The target was an IMP biosynthesis enzyme PurP N-terminal domain-containing protein from Nitrososphaerota.

Target sequence: MIKRSEMQKIASEYTDPKIGVLGSHSALEIMDGAKDEDFETVVYCQKGREVPYQRFNRIADEIKIVKKFKDMASPANQKLMRENNTIIVPHRSLTAYLGYDILENKLKVPIFGNRKLFQAEGKEKIREISIIC

Starting nanobody, numbered sequentially along its chain: QVQLQESGGGLVQAGGSLRLSCTTSGLTSSITAISWFRQAPGEEREFVGAISWKGRFTDYADSVKGRFTISRDNAKNTFYLQMNSLKTEDTAVYYCAALSGFIYRDDDGYDYWGQGTQVTVSS

Structure prediction before any mutation:
């Protein structure tokens, strides 16, 4: 089980955190909310699915092409996401693609609680990092 | 548009050293890593190693670990492959490739490739 304190330590070392989201039909909505709170955004989308994010580049600051979302769980790719100061917004698609074992035990990338990101009391609460343990 | 150009290949004796360069232009903010691949005659292209765009992370194939080092010029858009303790089985065309997402050890996840530079290691 990944410890909350370990993820909080990782996120505390970020200099300019970015909100990462998997390219699903709700990804633009999530990134738009993140932009409203002055976060940079990165979308991970499968090859051939990137056109909507290219058209809305004011909302999607970075577009990262992936073959399969499960590939994010490799040790090398987790390091890349941490190097890019990435905090992932979780939802059911994340669990469906990665499964509970990876999310709970192997993916050492900070994950926001969705409520704290978009329904928090203000920007100060959004900057507190929520970690799945 | 992203363009990659390898240079520095040549003939070298076994046990020797050689440094390859990958000069890049047109890189976008989406580029995550630069990778090196090699292809011997009659073989599939194989992963050699990768360096993240910021240079803080490297990954190497087992066959080259401890002998090859990938680095980036801090001020420039050039990446290097330093090859030490070269063996005849290192003879290949070496390619650099740019990655806009995740690092992959196979070659079908890369959209941008250089033309390649020949490295020949003689016994």
């Amino acid at each position: 089980m990944i410890k909350r304190s370990e993820m909080q330590k990782i996120a505390s070392e970020y200099t300019d955190p970015k909100i990462g989201v998997l390219g699903s039909h709700s990804a633009l909505e999530i990134m738009d909310g993140a932009k409203d709170e002055d976060f940079e955004t990165v979308v991970y989308c499968q090859k051939g699915r990137e056109v909507p994010y290219q058209r809305f580049n004011r909302i999607a600051d970075e577009i990262k092409i992936v073959k399969k979302f499960k590939d994010m769980a490799s040790p090398a790719n987790q390091k890349l996401m941490r190097e890019n100061n990435t905090i992932i917004v979780p939802h059911r698609s994340l669990t469906a693609y990665l499964g509970y074992d990876i999310l709970e035990n192997k993916l050492k990338v900070p994950i926001f609680g969705n409520r704290k990101l978009f329904q928090a009391e203000g920007k100060e609460k959004i900057r507190e990092i929520s970690i799945i343990c | 548009q992203v363009q990659l150009q390898e240079s520095g290949g040549g003939l070298v004796q076994a046990g020797g050293s050689l440094r390859l360069s990958c000069t890049t232009s047109g890189l976008t903010s989406s580029i995550t890593a630069i990778s090196w691949f090699r292809q011997a005659p009659g073989e599939e292209r194989e992963f050699v190693g990768a360096i993240s765009w910021k240079g803080r992370f490297t990954d190497y194939a087992d066959s080259v670990k401890g002998r090859f080092t990938i680095s980036r010029d801090n001020a420039k858009n050039t990446f290097y492959l330093q090859m030490n303790s070269l063996k005849t089985e290192d003879t290949a065309v070496y390619y650099c490739a740019a990655l806009s997402g995740f690092i992959y050890r196979d070659d079908d996840g890369y959209d941008y490739w250089g033309q390649g530079t020949q490295v020949t290691v003689s016994s």

All the structures and binding effects here were computed, and only experiments could confirm them.

## Step 1: Position 101

We began in the binder's CDR3 with glycine 101 to proline. The glycine only brushed the target's Lys64, Ile65 and Leu80. Carrying proline, the binder formed a far weaker predicted interaction than the starting design, which remained the current lead. No reliable binding mode emerged, perhaps because the loop needed glycine's flexibility or small size.

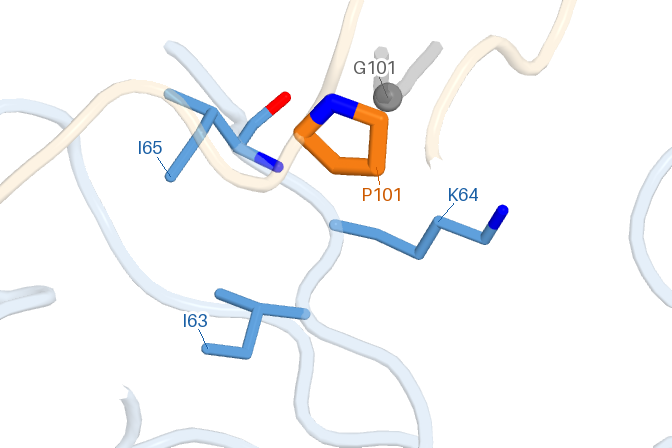
Glycine 101 (gray) to proline (orange), laid onto the earlier pose beside target Ile63, Lys64 and Ile65 (blue). Each close-up shows one of several predicted models, with close polar atoms joined by dashes; the discussion ignores those that don't recur across predictions.

## Step 2: Position 106

Next came aspartate 106 to valine, where the aspartate formed a salt bridge with target Lys67. What this did to predicted binding was reduce it sharply, so aspartate stayed. The variant could not be placed with confidence, plausibly because valine offered the lysine no opposite charge.

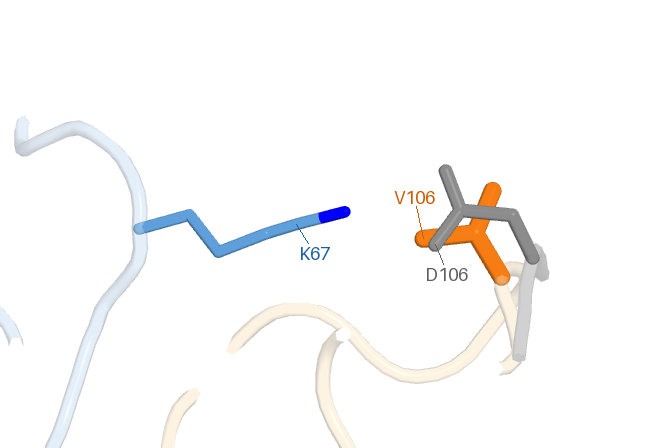
Aspartate 106 to valine, laid onto the earlier pose beside target Lys67.

## Step 3: Position 103

Isoleucine 103 to asparagine replaced a residue that rested against target Leu80 and hydrogen-bonded through its backbone to Asn77. Following this substitution, the binder was expected to bind less tightly, and isoleucine remained. The variant's placement was uncertain; a polar amide probably made a poor neighbour for leucine.

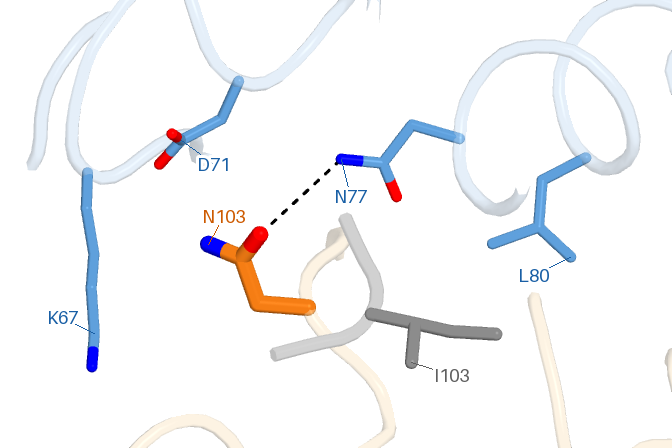
Isoleucine 103 to asparagine, near target Asn77 and Leu80.

## Step 4: Position 29

In CDR1, serine 29 to leucine changed a residue whose backbone hydrogen-bonded to target Lys64. With leucine, the predicted interaction roughly matched that of the current lead, which was retained. Leu29 found no lasting partner, and binder Lys54 lost its hydrogen bond to the backbone of target Glu83, suggesting that neither bond was decisive.

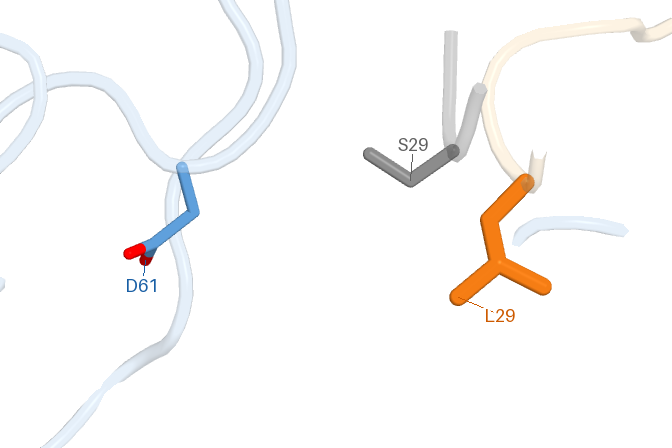
Serine 29 to leucine, shown with target Asp61.

## Step 5: Position 102

Phenylalanine 102 to tyrosine added a hydroxyl to a CDR3 ring nestled among the target's Tyr44, Val66, Asp71, Met72, Asn77 and Met81. The effect on computed binding was a large reduction, so phenylalanine stayed. No dependable complex emerged. This largely hydrophobic pocket may have lacked room or a partner for the hydroxyl.

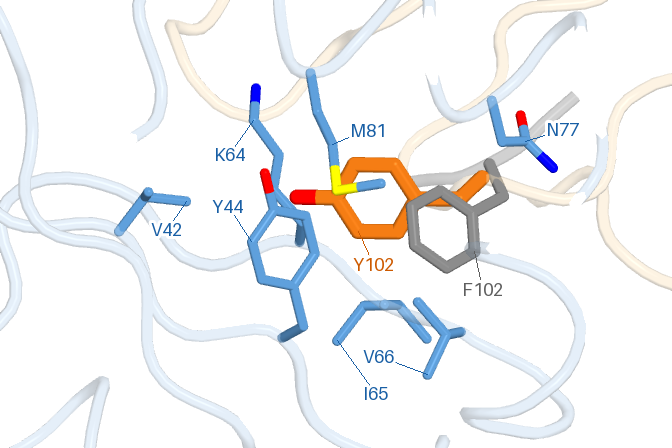
Phenylalanine 102 to tyrosine, laid onto the earlier pose among target Tyr44, Val66, Asn77 and Met81.

## Step 6: Position 101

Glycine 101 to methionine put a long, flexible side chain where glycine grazed target Lys64, Ile65 and Leu80. Afterwards, the binder was predicted to bind far less tightly, and the substitution was dropped. Its pose was unresolved. Methionine lacks proline's rigid ring, so crowding or a backbone shape peculiar to glycine could explain both results.

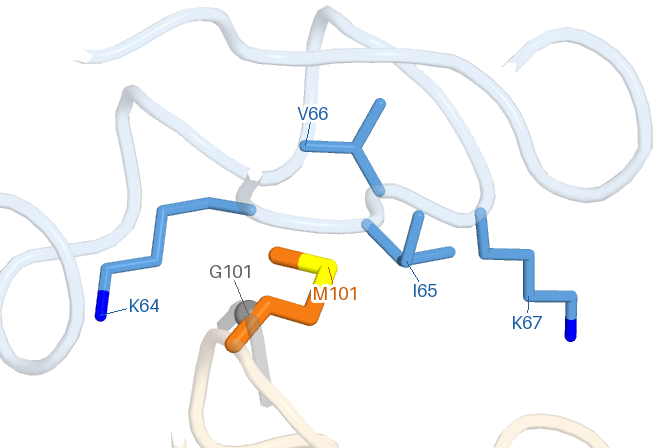
Glycine 101 to methionine, beside target Lys64, Ile65, Val66 and Lys67.

## Step 7: Position 30

Back in CDR1 came serine 30 to tryptophan. The serine's backbone hydrogen-bonded to target Lys64. Carrying tryptophan, the binder formed a stronger predicted interaction and became the current lead. Yet the hydrogen bond was gone, and Trp30 merely skimmed target Ile63 and Lys64, so the contacts did not explain the gain.

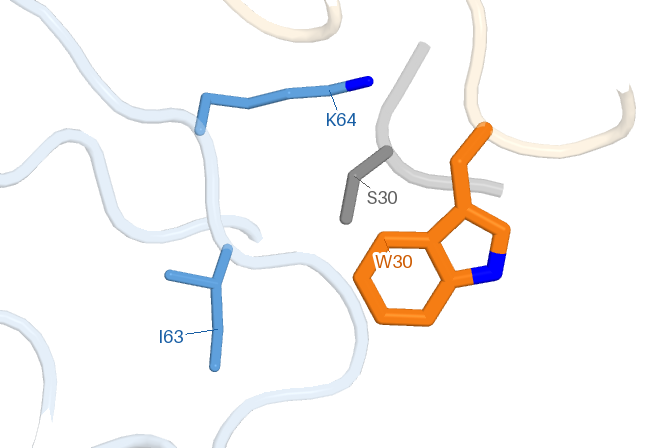
Serine 30 to tryptophan, beside target Ile63 and Lys64.

## Step 8: Positions 99 and 103

Leucine 99 to valine arrived with isoleucine 103 to leucine. Leu99 had no persistent target contact, while Ile103 met target Leu80 and bonded through its backbone to Asn77. What the pair did to modelled binding was improve it, and both were carried forward. Val99 still lacked a steady partner, and Leu103 kept isoleucine's contacts. The loop may have fitted more comfortably, but neither substitution could be credited alone.

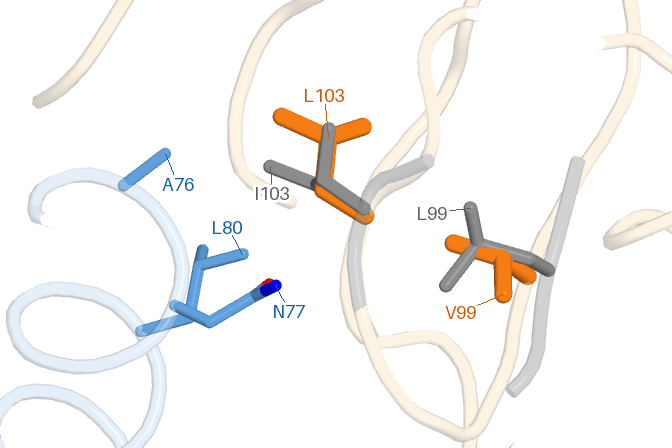
Isoleucine 103 to leucine and leucine 99 to valine, with target Ala76, Asn77 and Leu80.

## Step 9: Positions 102 and 108

Phenylalanine 102 to serine was paired with aspartate 108 to tryptophan. The ring occupied the target's hydrophobic pocket, and the aspartate formed a salt bridge with its Lys67. Following both substitutions, expected binding was far weaker, and neither was kept. There was no trustworthy pose. Emptying the pocket was a likely cause, though losing the charge or adding bulk could have contributed.

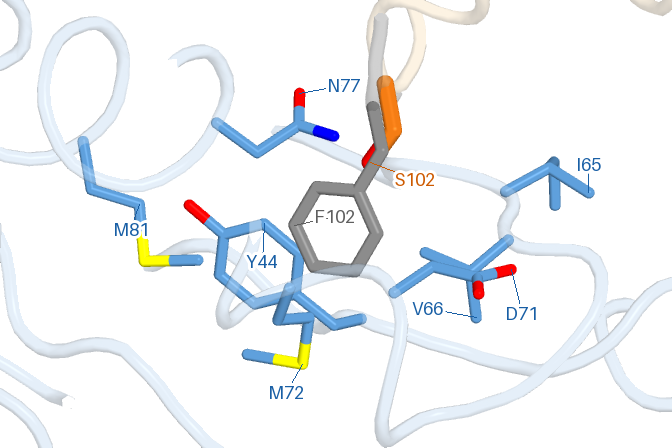
Phenylalanine 102 to serine, among target Tyr44, Val66, Met72 and Met81.

## Step 10: Position 101

Glycine 101 to aspartate introduced a charge where glycine now lightly touched target Lys64, Ile65 and Val66. With aspartate, the predicted interaction was far weaker than that of the current lead, so glycine stayed. No clear binding mode appeared despite the nearby lysine. As with proline and methionine, the site seemed to need glycine's compactness or backbone freedom.

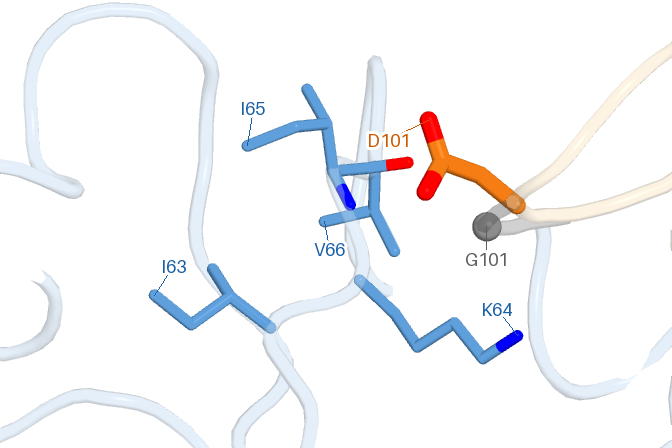
Glycine 101 to aspartate, beside target Lys64, Ile65 and Val66.

## Step 11: Position 32

Threonine 32 to aspartate altered a CDR1 residue that hydrogen-bonded to target Lys64 and lay against Leu80. This improved predicted binding, and the variant became the current lead. Asp32 kept the Leu80 contact, formed a salt bridge with Lys64 and hydrogen-bonded to target Asn84.

Elsewhere, binder Phe57 reached Leu80, the Lys54 backbone bonded to target Glu83, and Ser100 bonded to Lys64 through its side chain instead of its backbone. Binder Tyr104 lost its hydrogen bond to target Asp71. The new charge pairing probably helped outweigh that loss.

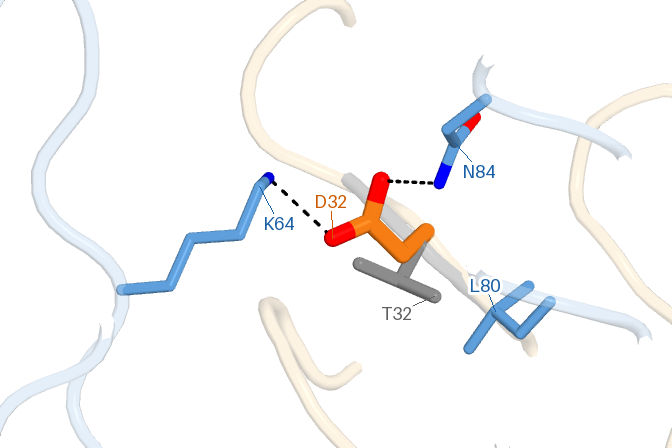
Threonine 32 to aspartate, with target Lys64, Leu80 and Asn84.

## Step 12: Position 104

Tyrosine 104 to phenylalanine removed a hydroxyl from CDR3. The tyrosine leaned on target Lys67 and Asp71 and hydrogen-bonded to the Lys67 backbone. After this substitution, the binder was expected to hold far less tightly, so tyrosine remained. Phe104 kept only the packing against Lys67, and binder Lys54 lost its backbone bond to target Glu83. The hydroxyl likely helped anchor the loop.

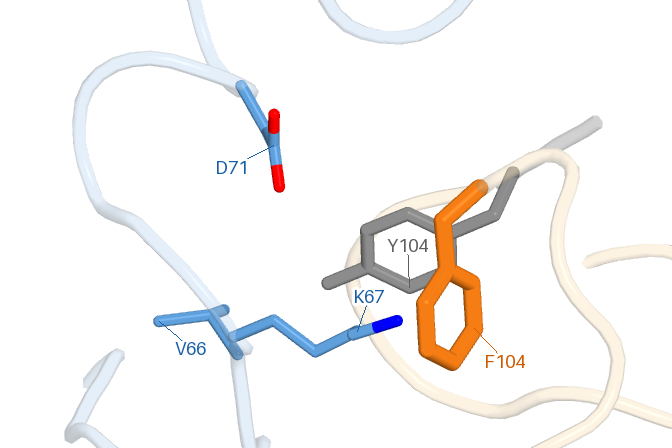
Tyrosine 104 to phenylalanine, with target Val66, Lys67 and Asp71.

## Step 13: Position 52

In CDR2, serine 52 to arginine replaced a hydrogen-bond partner of target Glu83. Carrying arginine, the binder formed a far weaker computed interaction and was set aside. It could not be reliably positioned. Although arginine can pair with glutamate, it was probably too large for serine's place.

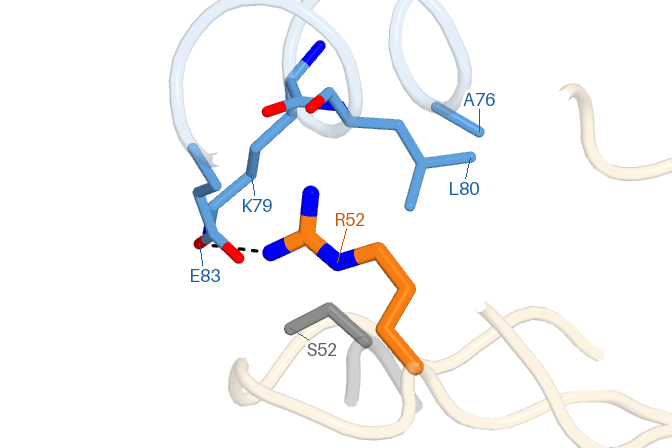
Serine 52 to arginine, near target Lys79, Leu80 and Glu83.

## Step 14: Position 32

Aspartate 32 to glutamate lengthened the side chain that engaged target Lys64, Leu80 and Asn84. What this did to predicted binding was reduce it greatly, and aspartate stayed. Glu32 kept the same contacts. The binder's backbone bond to target Glu83 moved from Lys54 to Arg56, and Ser100 returned to bonding Lys64 through its backbone. The extra length may have nudged the loops, but these contacts did not explain so large a loss.

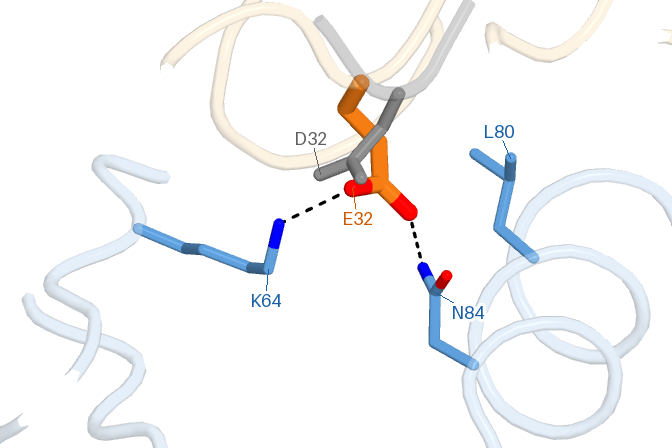
Aspartate 32 to glutamate, with target Lys64, Leu80 and Asn84.

## Step 15: Position 108

Aspartate 108 to serine neutralised a salt-bridge partner of target Lys67. Following this substitution, the binder was predicted to bind about as tightly as the current lead, which kept its place. Ser108 hydrogen-bonded to Lys67, and that may have sufficed with binder Asp106 still supplying a negative charge.

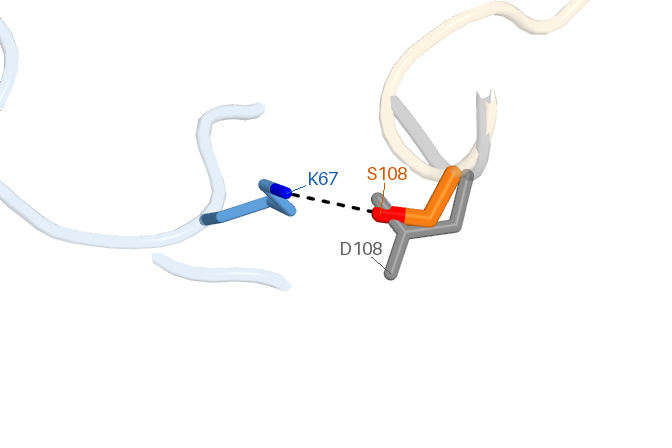
Aspartate 108 to serine, beside target Lys67.

## What the predictions favored

The best design combined serine 30 to tryptophan, threonine 32 to aspartate, leucine 99 to valine and isoleucine 103 to leucine. It was predicted to bind far better than the starting nanobody, with a confidently modelled interface.

Final sequence: QVQLQESGGGLVQAGGSLRLSCTTSGLTSWIDAISWFRQAPGEEREFVGAISWKGRFTDYADSVKGRFTISRDNAKNTFYLQMNSLKTEDTAVYYCAAVSGFLYRDDDGYDYWGQGTQVTVSS

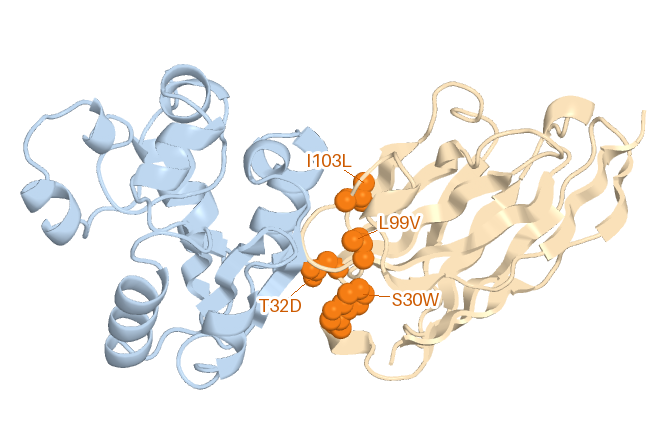
The final complex, with the target pale blue, the binder pale orange and the substituted side chains as orange spheres.

In the binder's CDR3, the predictions favored glycine at 101, phenylalanine at 102 for the hydrophobic pocket, a nonpolar residue at 103, and tyrosine with its hydroxyl at 104. Target Lys67 was well served by an acid at binder position 106, while serine sufficed at 108. In CDR1, they favored a short acid at 32 facing target Lys64 and, for unclear reasons, tryptophan at 30. In CDR2, a small polar residue at 52 suited target Glu83.

The changes to avoid, on these predictions, were replacing Gly101, adding polarity at 102 or 103, removing the hydroxyl at 104 or the acid at 106, and lengthening Asp32 or Ser52, even when the charge looked complementary.